Q: The target is a thioredoxin family protein from Terrimonas ferruginea.

Target sequence: MRTIICACLLWALPAWSQSAAFSDIMNNALKENKPVVISFSGSDWCLPCMRMHKEIFDTDRFRQATAGYGFYNADFPRRKKNMPAEAVRAVNDSLAARFNPEGKFPFTVVISPAGKLIHSWEGFPDSGIESFYATLQTIRNDYGK

Starting binder: GPLTPEEQTNLEYFKELARNRAEDYREEFGEAGALSPEARRERIIEEILADHAAAEGEEKAEELRPLIERAYDQLFGQ

Computed backbone of the complex, before any changes:
Amino acid sequence: MRTIICACLLWALPAWSQSAAFSDIMNNALKENKPVVISFSGSDWCLPCMRMHKEIFDTDRFRQATAGYGFYNADFPRRKKNMPAEAVRAVNDSLAARFNPEGKFPFTVVISPAGKLIHSWEGFPDSGIESFYATLQTIRNDYGK
Amino acid sequence: GPLTPEEQTNLEYFKELARNRAEDYREEFGEAGALSPEARRERIIEEILADHAAAEGEEKAEELRPLIERAYDQLFGQ
Repeated sequence: MRTIICACLLWALPAWSQSAAFSDIMNNALKENKPVVISFSGSDWCLPCMRMHKEIFDTDRFRQATAGYGFYNADFPRRKKNMPAEAVRAVNDSLAARFNPEGKFPFTVVISPAGKLIHSWEGFPDSGIESFYATLQTIRNDYGK
Repeated sequence: GPLTPEEQTNLEYFKELARNRAEDYREEFGEAGALSPEARRERIIEEILADHAAAEGEEKAEELRPLIERAYDQLFGQ
């Protein structure tokens, strides 16, 4: 008699994946007292956003720097084949209205578990990459107790 | 003249964007295509410029026009 228990029903996806709902990320952030990075990006049209993902978000350095963070990528693609589901688009539009009202891309924010804006960065941090990581570390030190 | 390392990196990103636009063009208009090769080139380059202007502003986007044109022409030969 085989006993097979499927324990893999609710897995967290990689940090740059969009399968995790924003509400789930924030609920976990509240429970664990974590800040959350929100990336406002245009994955299929925005060159500096593509740089941001390849050169920062998809690196081991960023993964280590944000180990105590939630991460949500609010993507605003323009190709029909890349459009997210209507419910996800509505969430992303709402987040942009709150945290990126000028519609800048790339735009990156850190919010508290309660949803309060802590910090923001406009554009790719060309001349400020070390300051970018230093800020992430400073914020992380205030959380996760 | 020769491209800087940053310009070479941006060239590769613009080539990826141009490939995506060319694919979307084929899907929308089919193999028969509604536009001449020259008009298709102009349409794709202007779309990439407009998108870049939305991200970094019109002045910065216009400075990059020669690089975007170069990316397109390297892929498709004008």

A: All structures and effects on binding here are computed predictions, not measurements.

Q: The first round makes two swaps in the binder's first helix, L17K and E23R. L17 rests against target W45 and M50, and E23 forms salt bridges with target R79 and K81. Does the pair improve predicted recognition?

A: No, predicted recognition worsens sharply, and no reliable pose emerges. A charge in a greasy contact and an arginine facing positive residues could each be responsible.

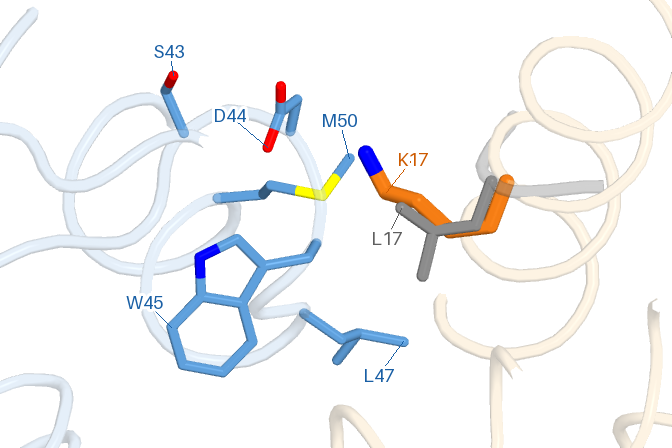
L17K overlaid on the earlier pose near target W45, L47 and M50, with the old side chain gray, the new one orange and target residues blue. The close-ups each come from a single predicted structure, whose polar contacts are dashed; the discussion ignores those that don't recur across predictions.

Q: Weaker or stronger: the starting binder with F14R and E27P? F14 lies against target L47, and E27 pairs with target K81.

A: Predicted to be much weaker, with no dependable placement. Arginine may suit the leucine poorly, while proline removes a charge and may distort the first helix.

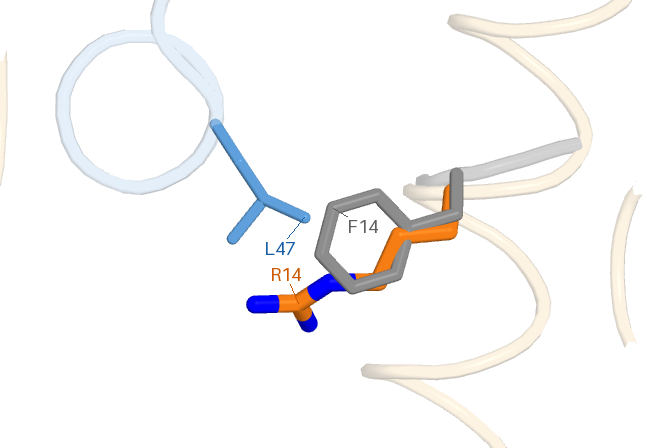
F14R overlaid on the earlier pose, beside target L47.

Q: Should I expect E23R alone, replacing the partner of target R79 and K81, to boost binding?

A: No, expect a steep decline. The binder again has no convincing pose, probably because attraction becomes repulsion. This swap could by itself account for the first round's result.

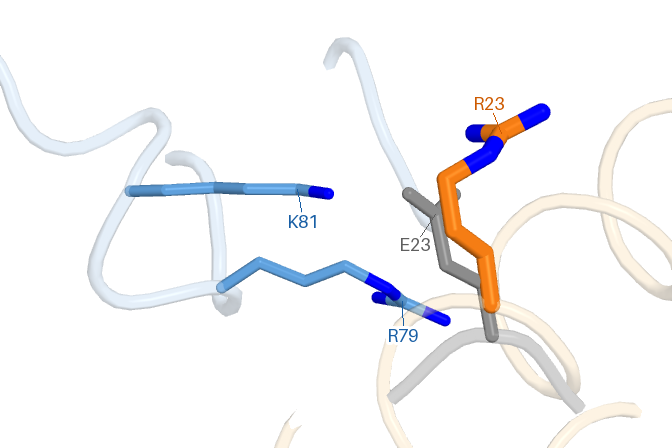
E23R with target R79 and K81.

Q: Binder D24 and E27 form salt bridges with target R79 and K81, respectively. Is binding lost with D24N and E27A?

A: Yes, predicted binding declines. The pose changes, and neither new residue keeps a stable contact. The two negative charges may have helped position the binder.

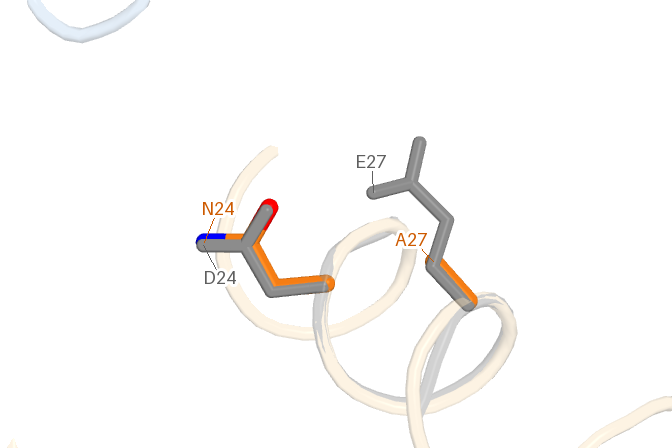
D24N and E27A, with the old binder overlaid on the new pose.

Q: Binder Y13 touches target L47, M50, R51 and K54 and hydrogen-bonds to target E55. Statement: Y13L would impair recognition. True?

A: Not true; recognition is predicted to improve, making this the current lead. Leucine keeps the contacts with target L47, M50 and R51, and binder E6 gains a salt bridge to R51. The smaller side chain may fit this patch well enough to outweigh the lost hydrogen bond.

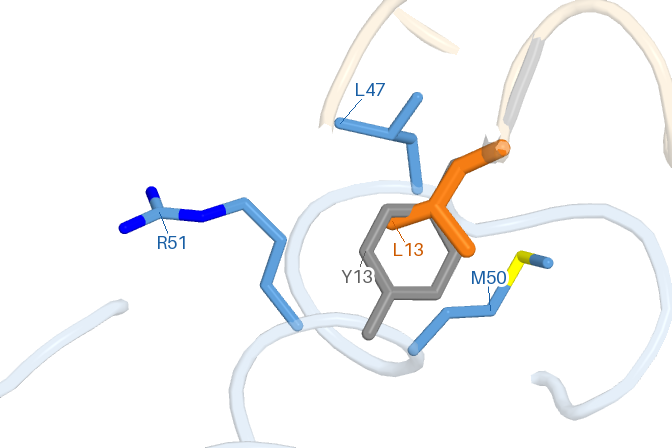
Y13L near target L47, M50 and R51, with the old binder overlaid on the new pose.

Q: In the current lead, E23 pairs with target R79 and K81, while H52, in the second helix, sits against target L47 and P48. Do E23W and H52N improve recognition?

A: No, predicted recognition worsens. Both new side chains only graze the target, and binder E27 loses its bridge to K81. Lost charge pairing and looser packing could both contribute.

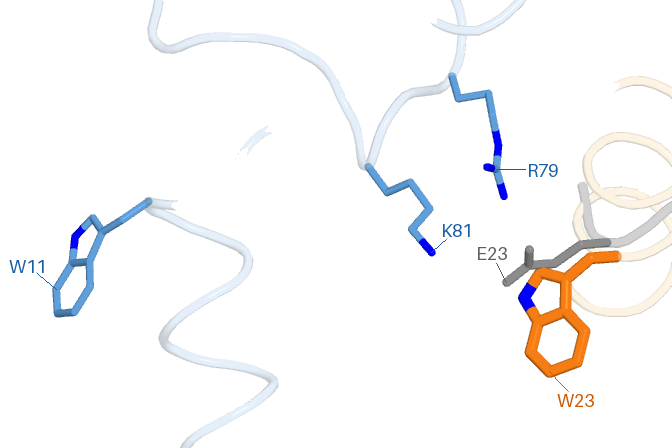
E23W with target W11, R79 and K81.

Q: Weaker or stronger: the current lead with P66R? This third-helix proline has no lasting target contact.

A: Neither; predicted binding is about the same. Arginine makes no lasting contact either, and the lead stands.

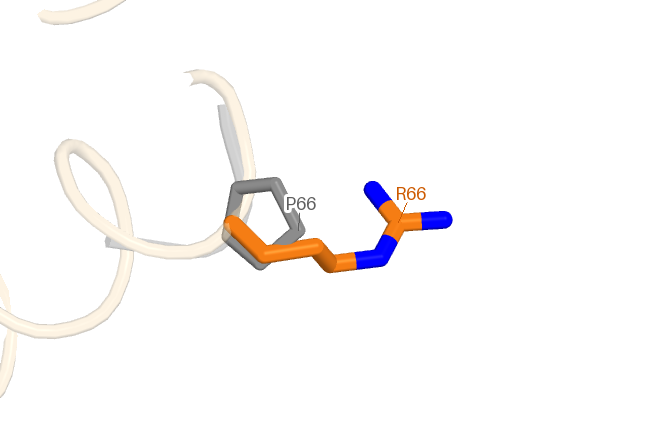
P66R, with no target residue close enough to show.

Q: Binder E23 pairs with target R79 and K81, and D24 with R79. Should I expect E23P and D24N to boost binding?

A: No, expect a large drop, with no trustworthy pose. Two acids vanish opposite a positive patch, and proline may also disrupt the helix.

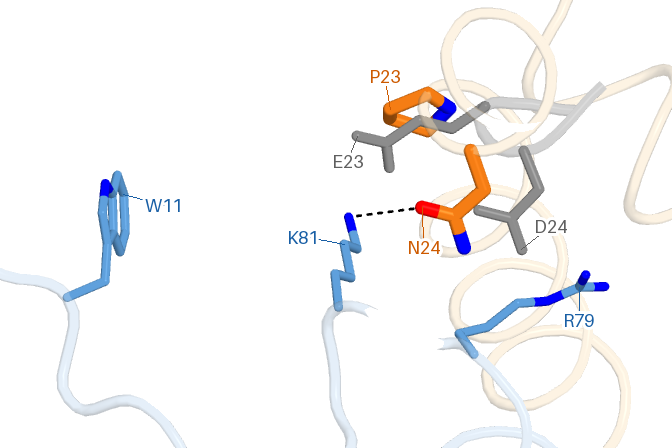
E23P and D24N with target W11, R79 and K81.

Q: Neither A18, in the binder's first helix, nor D73, in its third, holds on to the target. Is binding lost with A18Y and D73E?

A: No, predicted binding improves, and both swaps enter the current lead. Neither new residue makes a stable contact, and binder F14 eases away from target L47. The contacts don't explain the gain.

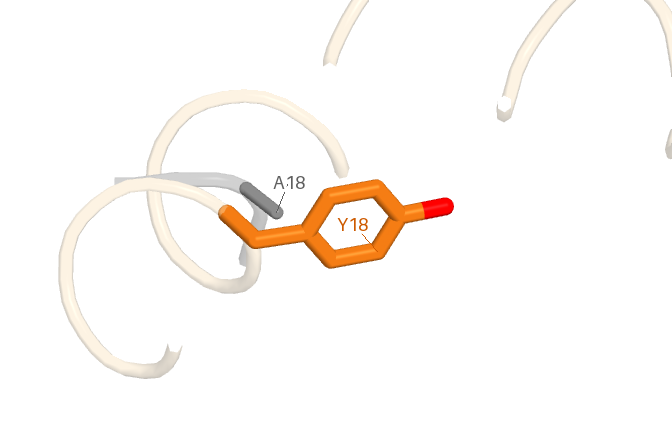
A18Y, with no target residue close enough to show.

Q: Binder F14 now just brushes target L47, while L17 nestles against target W45, L47 and M50. Statement: F14H with L17I would impair recognition. True?

A: True, predicted recognition is badly impaired. Yet H14 lies against L47, and I17 keeps the leucine's partners. Binder E16 loses target M50, while binder A55 reaches target W45 and F105. That suggests a shifted fit, though the contacts hardly explain so large a loss.

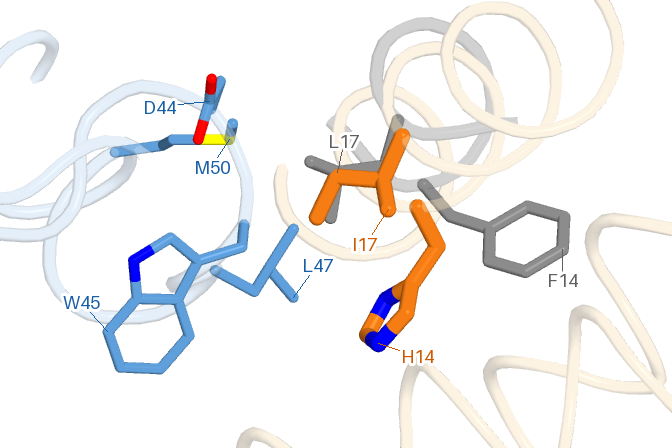
L17I and F14H with target D44, W45, L47 and M50.

Q: Binder E6 pairs with target R51 but lies near the like-charged target D126. Binder N20 hydrogen-bonds to target R79, and D24 forms a salt bridge with it. Do E6H, N20E and D24E improve recognition?

A: No, predicted recognition is far worse. H6 hydrogen-bonds to R51, and E20 and E24 both pair with R79, but binder E23 and E27 lose their salt bridges. The new acids may displace a better arrangement, though no single swap can be blamed.

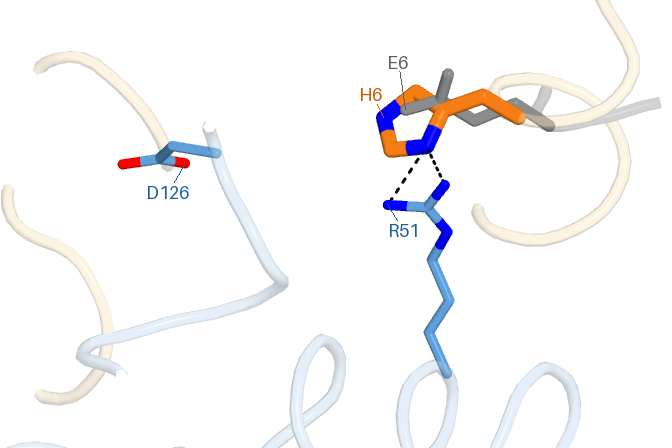
E6H with target R51 and D126.

Q: Weaker or stronger: the current lead with E16F and N20Q? E16 leans on target M50, and N20 hydrogen-bonds to target R79.

A: Weaker, by prediction. F16 still touches M50, and Q20 keeps the bond to R79 while adding one to the backbone of target D44. These contacts offer no clear reason for the decline.

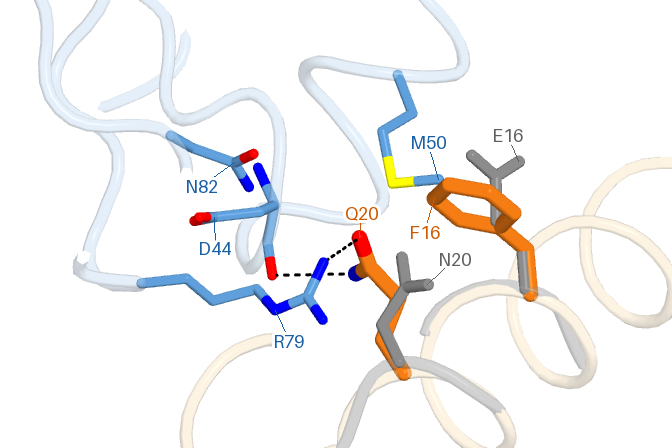
N20Q and E16F with target D44, M50, R79 and N82.

Q: Should I expect Q8E, at a first-helix position with no persistent target contact, to boost binding?

A: No, expect little change. The glutamate finds no partner either, so the lead stays.

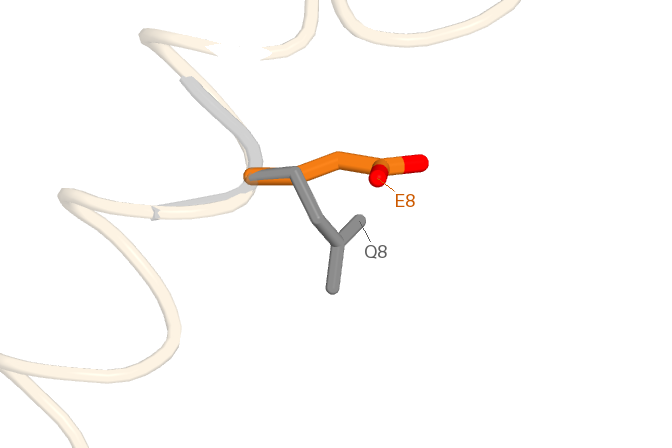
Q8E, with no target residue close enough to show.

Q: Binder E6 pairs with target R51, N10 touches target L47, and N20 hydrogen-bonds to target R79. Is binding lost with E6Y, N10Y and N20E?

A: Yes, predicted binding declines. Both tyrosines lie against R51, and Y10 also meets target L47 and P48. However, E20 has no stable partner, binder L13 loses L47, and binder E23 loses R79. The bulky rings may add contact at the expense of existing packing and salt bridges.

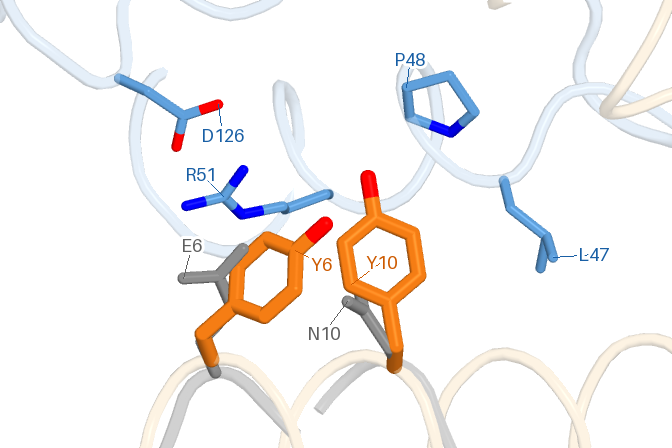
N10Y and E6Y with target L47, P48, R51 and D126.

Q: Statement: L17I alone, replacing the leucine against target W45, L47 and M50, would impair recognition. True?

A: True, and the predicted loss is large. Isoleucine keeps L47 and M50 but loses W45, while binder A55 again reaches target W45 and F105. W45 contact survived in the earlier pairing with F14H, so the likelier common cause is shape: isoleucine branches next to the backbone and may seat the helix differently.

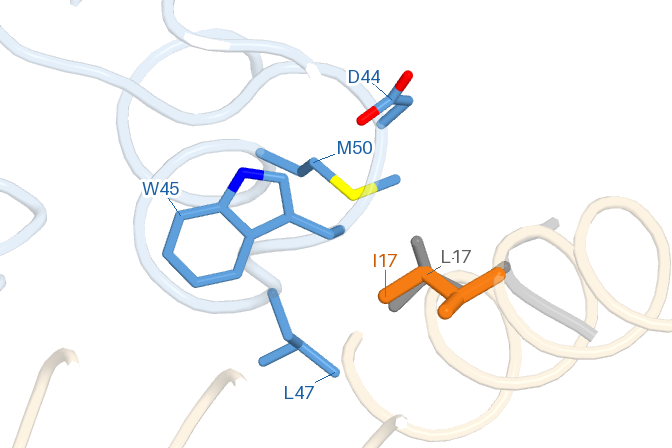
L17I with target D44, W45, L47 and M50.

Q: Binder A55, in the second helix, rests on target P48. Does A55S improve recognition?

A: No; predicted recognition is essentially unaffected. Serine trades that contact for a hydrogen bond to the backbone of target F105, apparently an even exchange. The lead is unchanged.

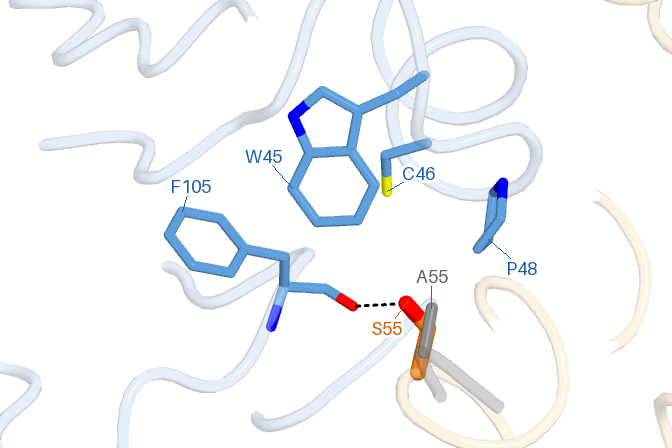
A55S with target W45, C46, P48 and F105.

Q: Weaker or stronger: the current lead with F14L and N20L? F14 skims target L47, and N20 hydrogen-bonds to target R79.

A: Predicted to be stronger, so this becomes the current lead. Binder L14 and L64 now both meet L47, and L20 lies against R79 without the hydrogen bond. Better nonpolar packing, including along the arginine's carbon chain, may explain it, but the credit can't be divided.

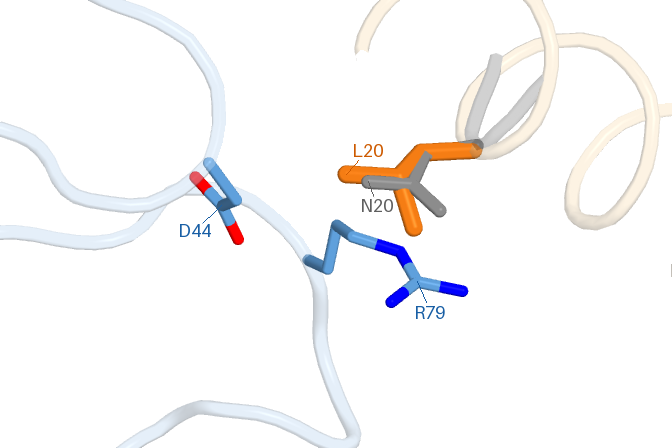
N20L with target D44 and R79.

Q: Binder L14 touches target L47, A55 rests on target P48, and P66 has no regular contact. Should I expect L14F, A55S and P66R to boost binding?

A: Yes, a boost is predicted, and all three are kept. The restored F14 only grazes L47, S55 hydrogen-bonds to the backbone of target F105, and R66 remains without a partner. Binder K60 gains a salt bridge to target D126, although binder E56 also comes near that acid. The bridge may help, but no one swap earns the credit: A55S and P66R each changed little on earlier leads.

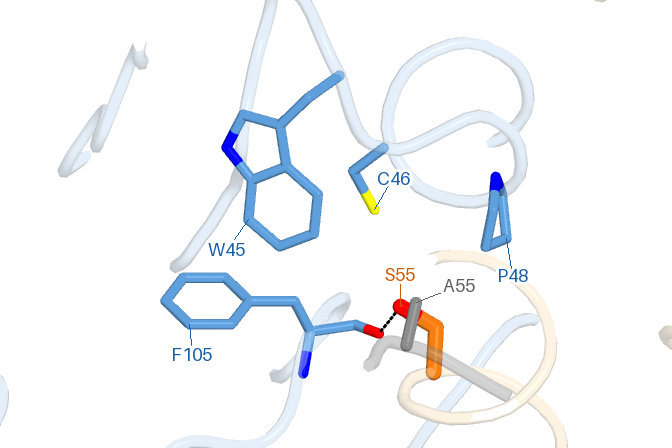
A55S with target W45, C46, P48 and F105.

Q: Which design is best overall?

A: This last one, which carries Y13L, A18Y, N20L, A55S, P66R and D73E. It has a confidently modelled interface and is predicted to bind far better than the start.

Final binder: GPLTPEEQTNLELFKELYRLRAEDYREEFGEAGALSPEARRERIIEEILADHAASEGEEKAEELRRLIERAYEQLFGQ

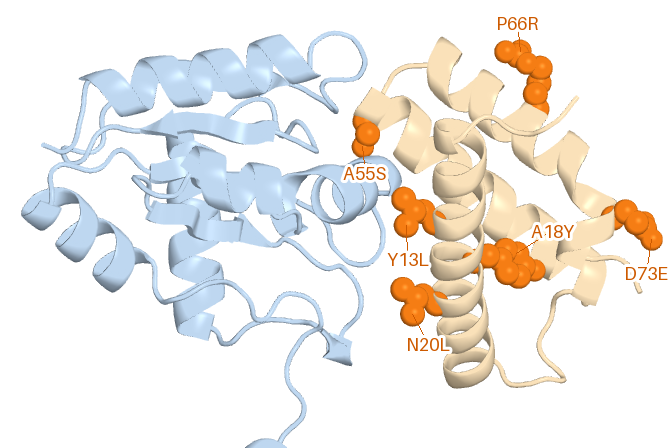
The final complex, with the target pale blue, the binder pale orange and side chains that differ from the start as orange spheres.

Q: What does this target want from a binder?

A: The predictions favor nonpolar packing on target W45, L47, P48 and M50, with leucines at binder positions 13 and 17 and support from H52 and L64. Position 17 appears especially sensitive to shape, since even isoleucine fares badly.

They also favor acids facing the target's positive residues: binder E23 and D24 at R79, E27 at K81, and E6 at R51. Binder D51 pairs with target R78, though it was never varied. The best design adds leucine at position 20 against target D44 and R79, a serine at 55 bonded to the target's backbone, and K60 opposite target D126, but their separate benefits are unproven.

The clearest swaps to avoid are E23R and L17I. Designs with first-helix prolines, neutralized acids, lysine at 17 or glutamate at 20 also fare worse in the predictions, though those changes always came with others. An extra hydrogen bond or salt bridge is no guarantee of a predicted gain, particularly when existing contacts disappear with it.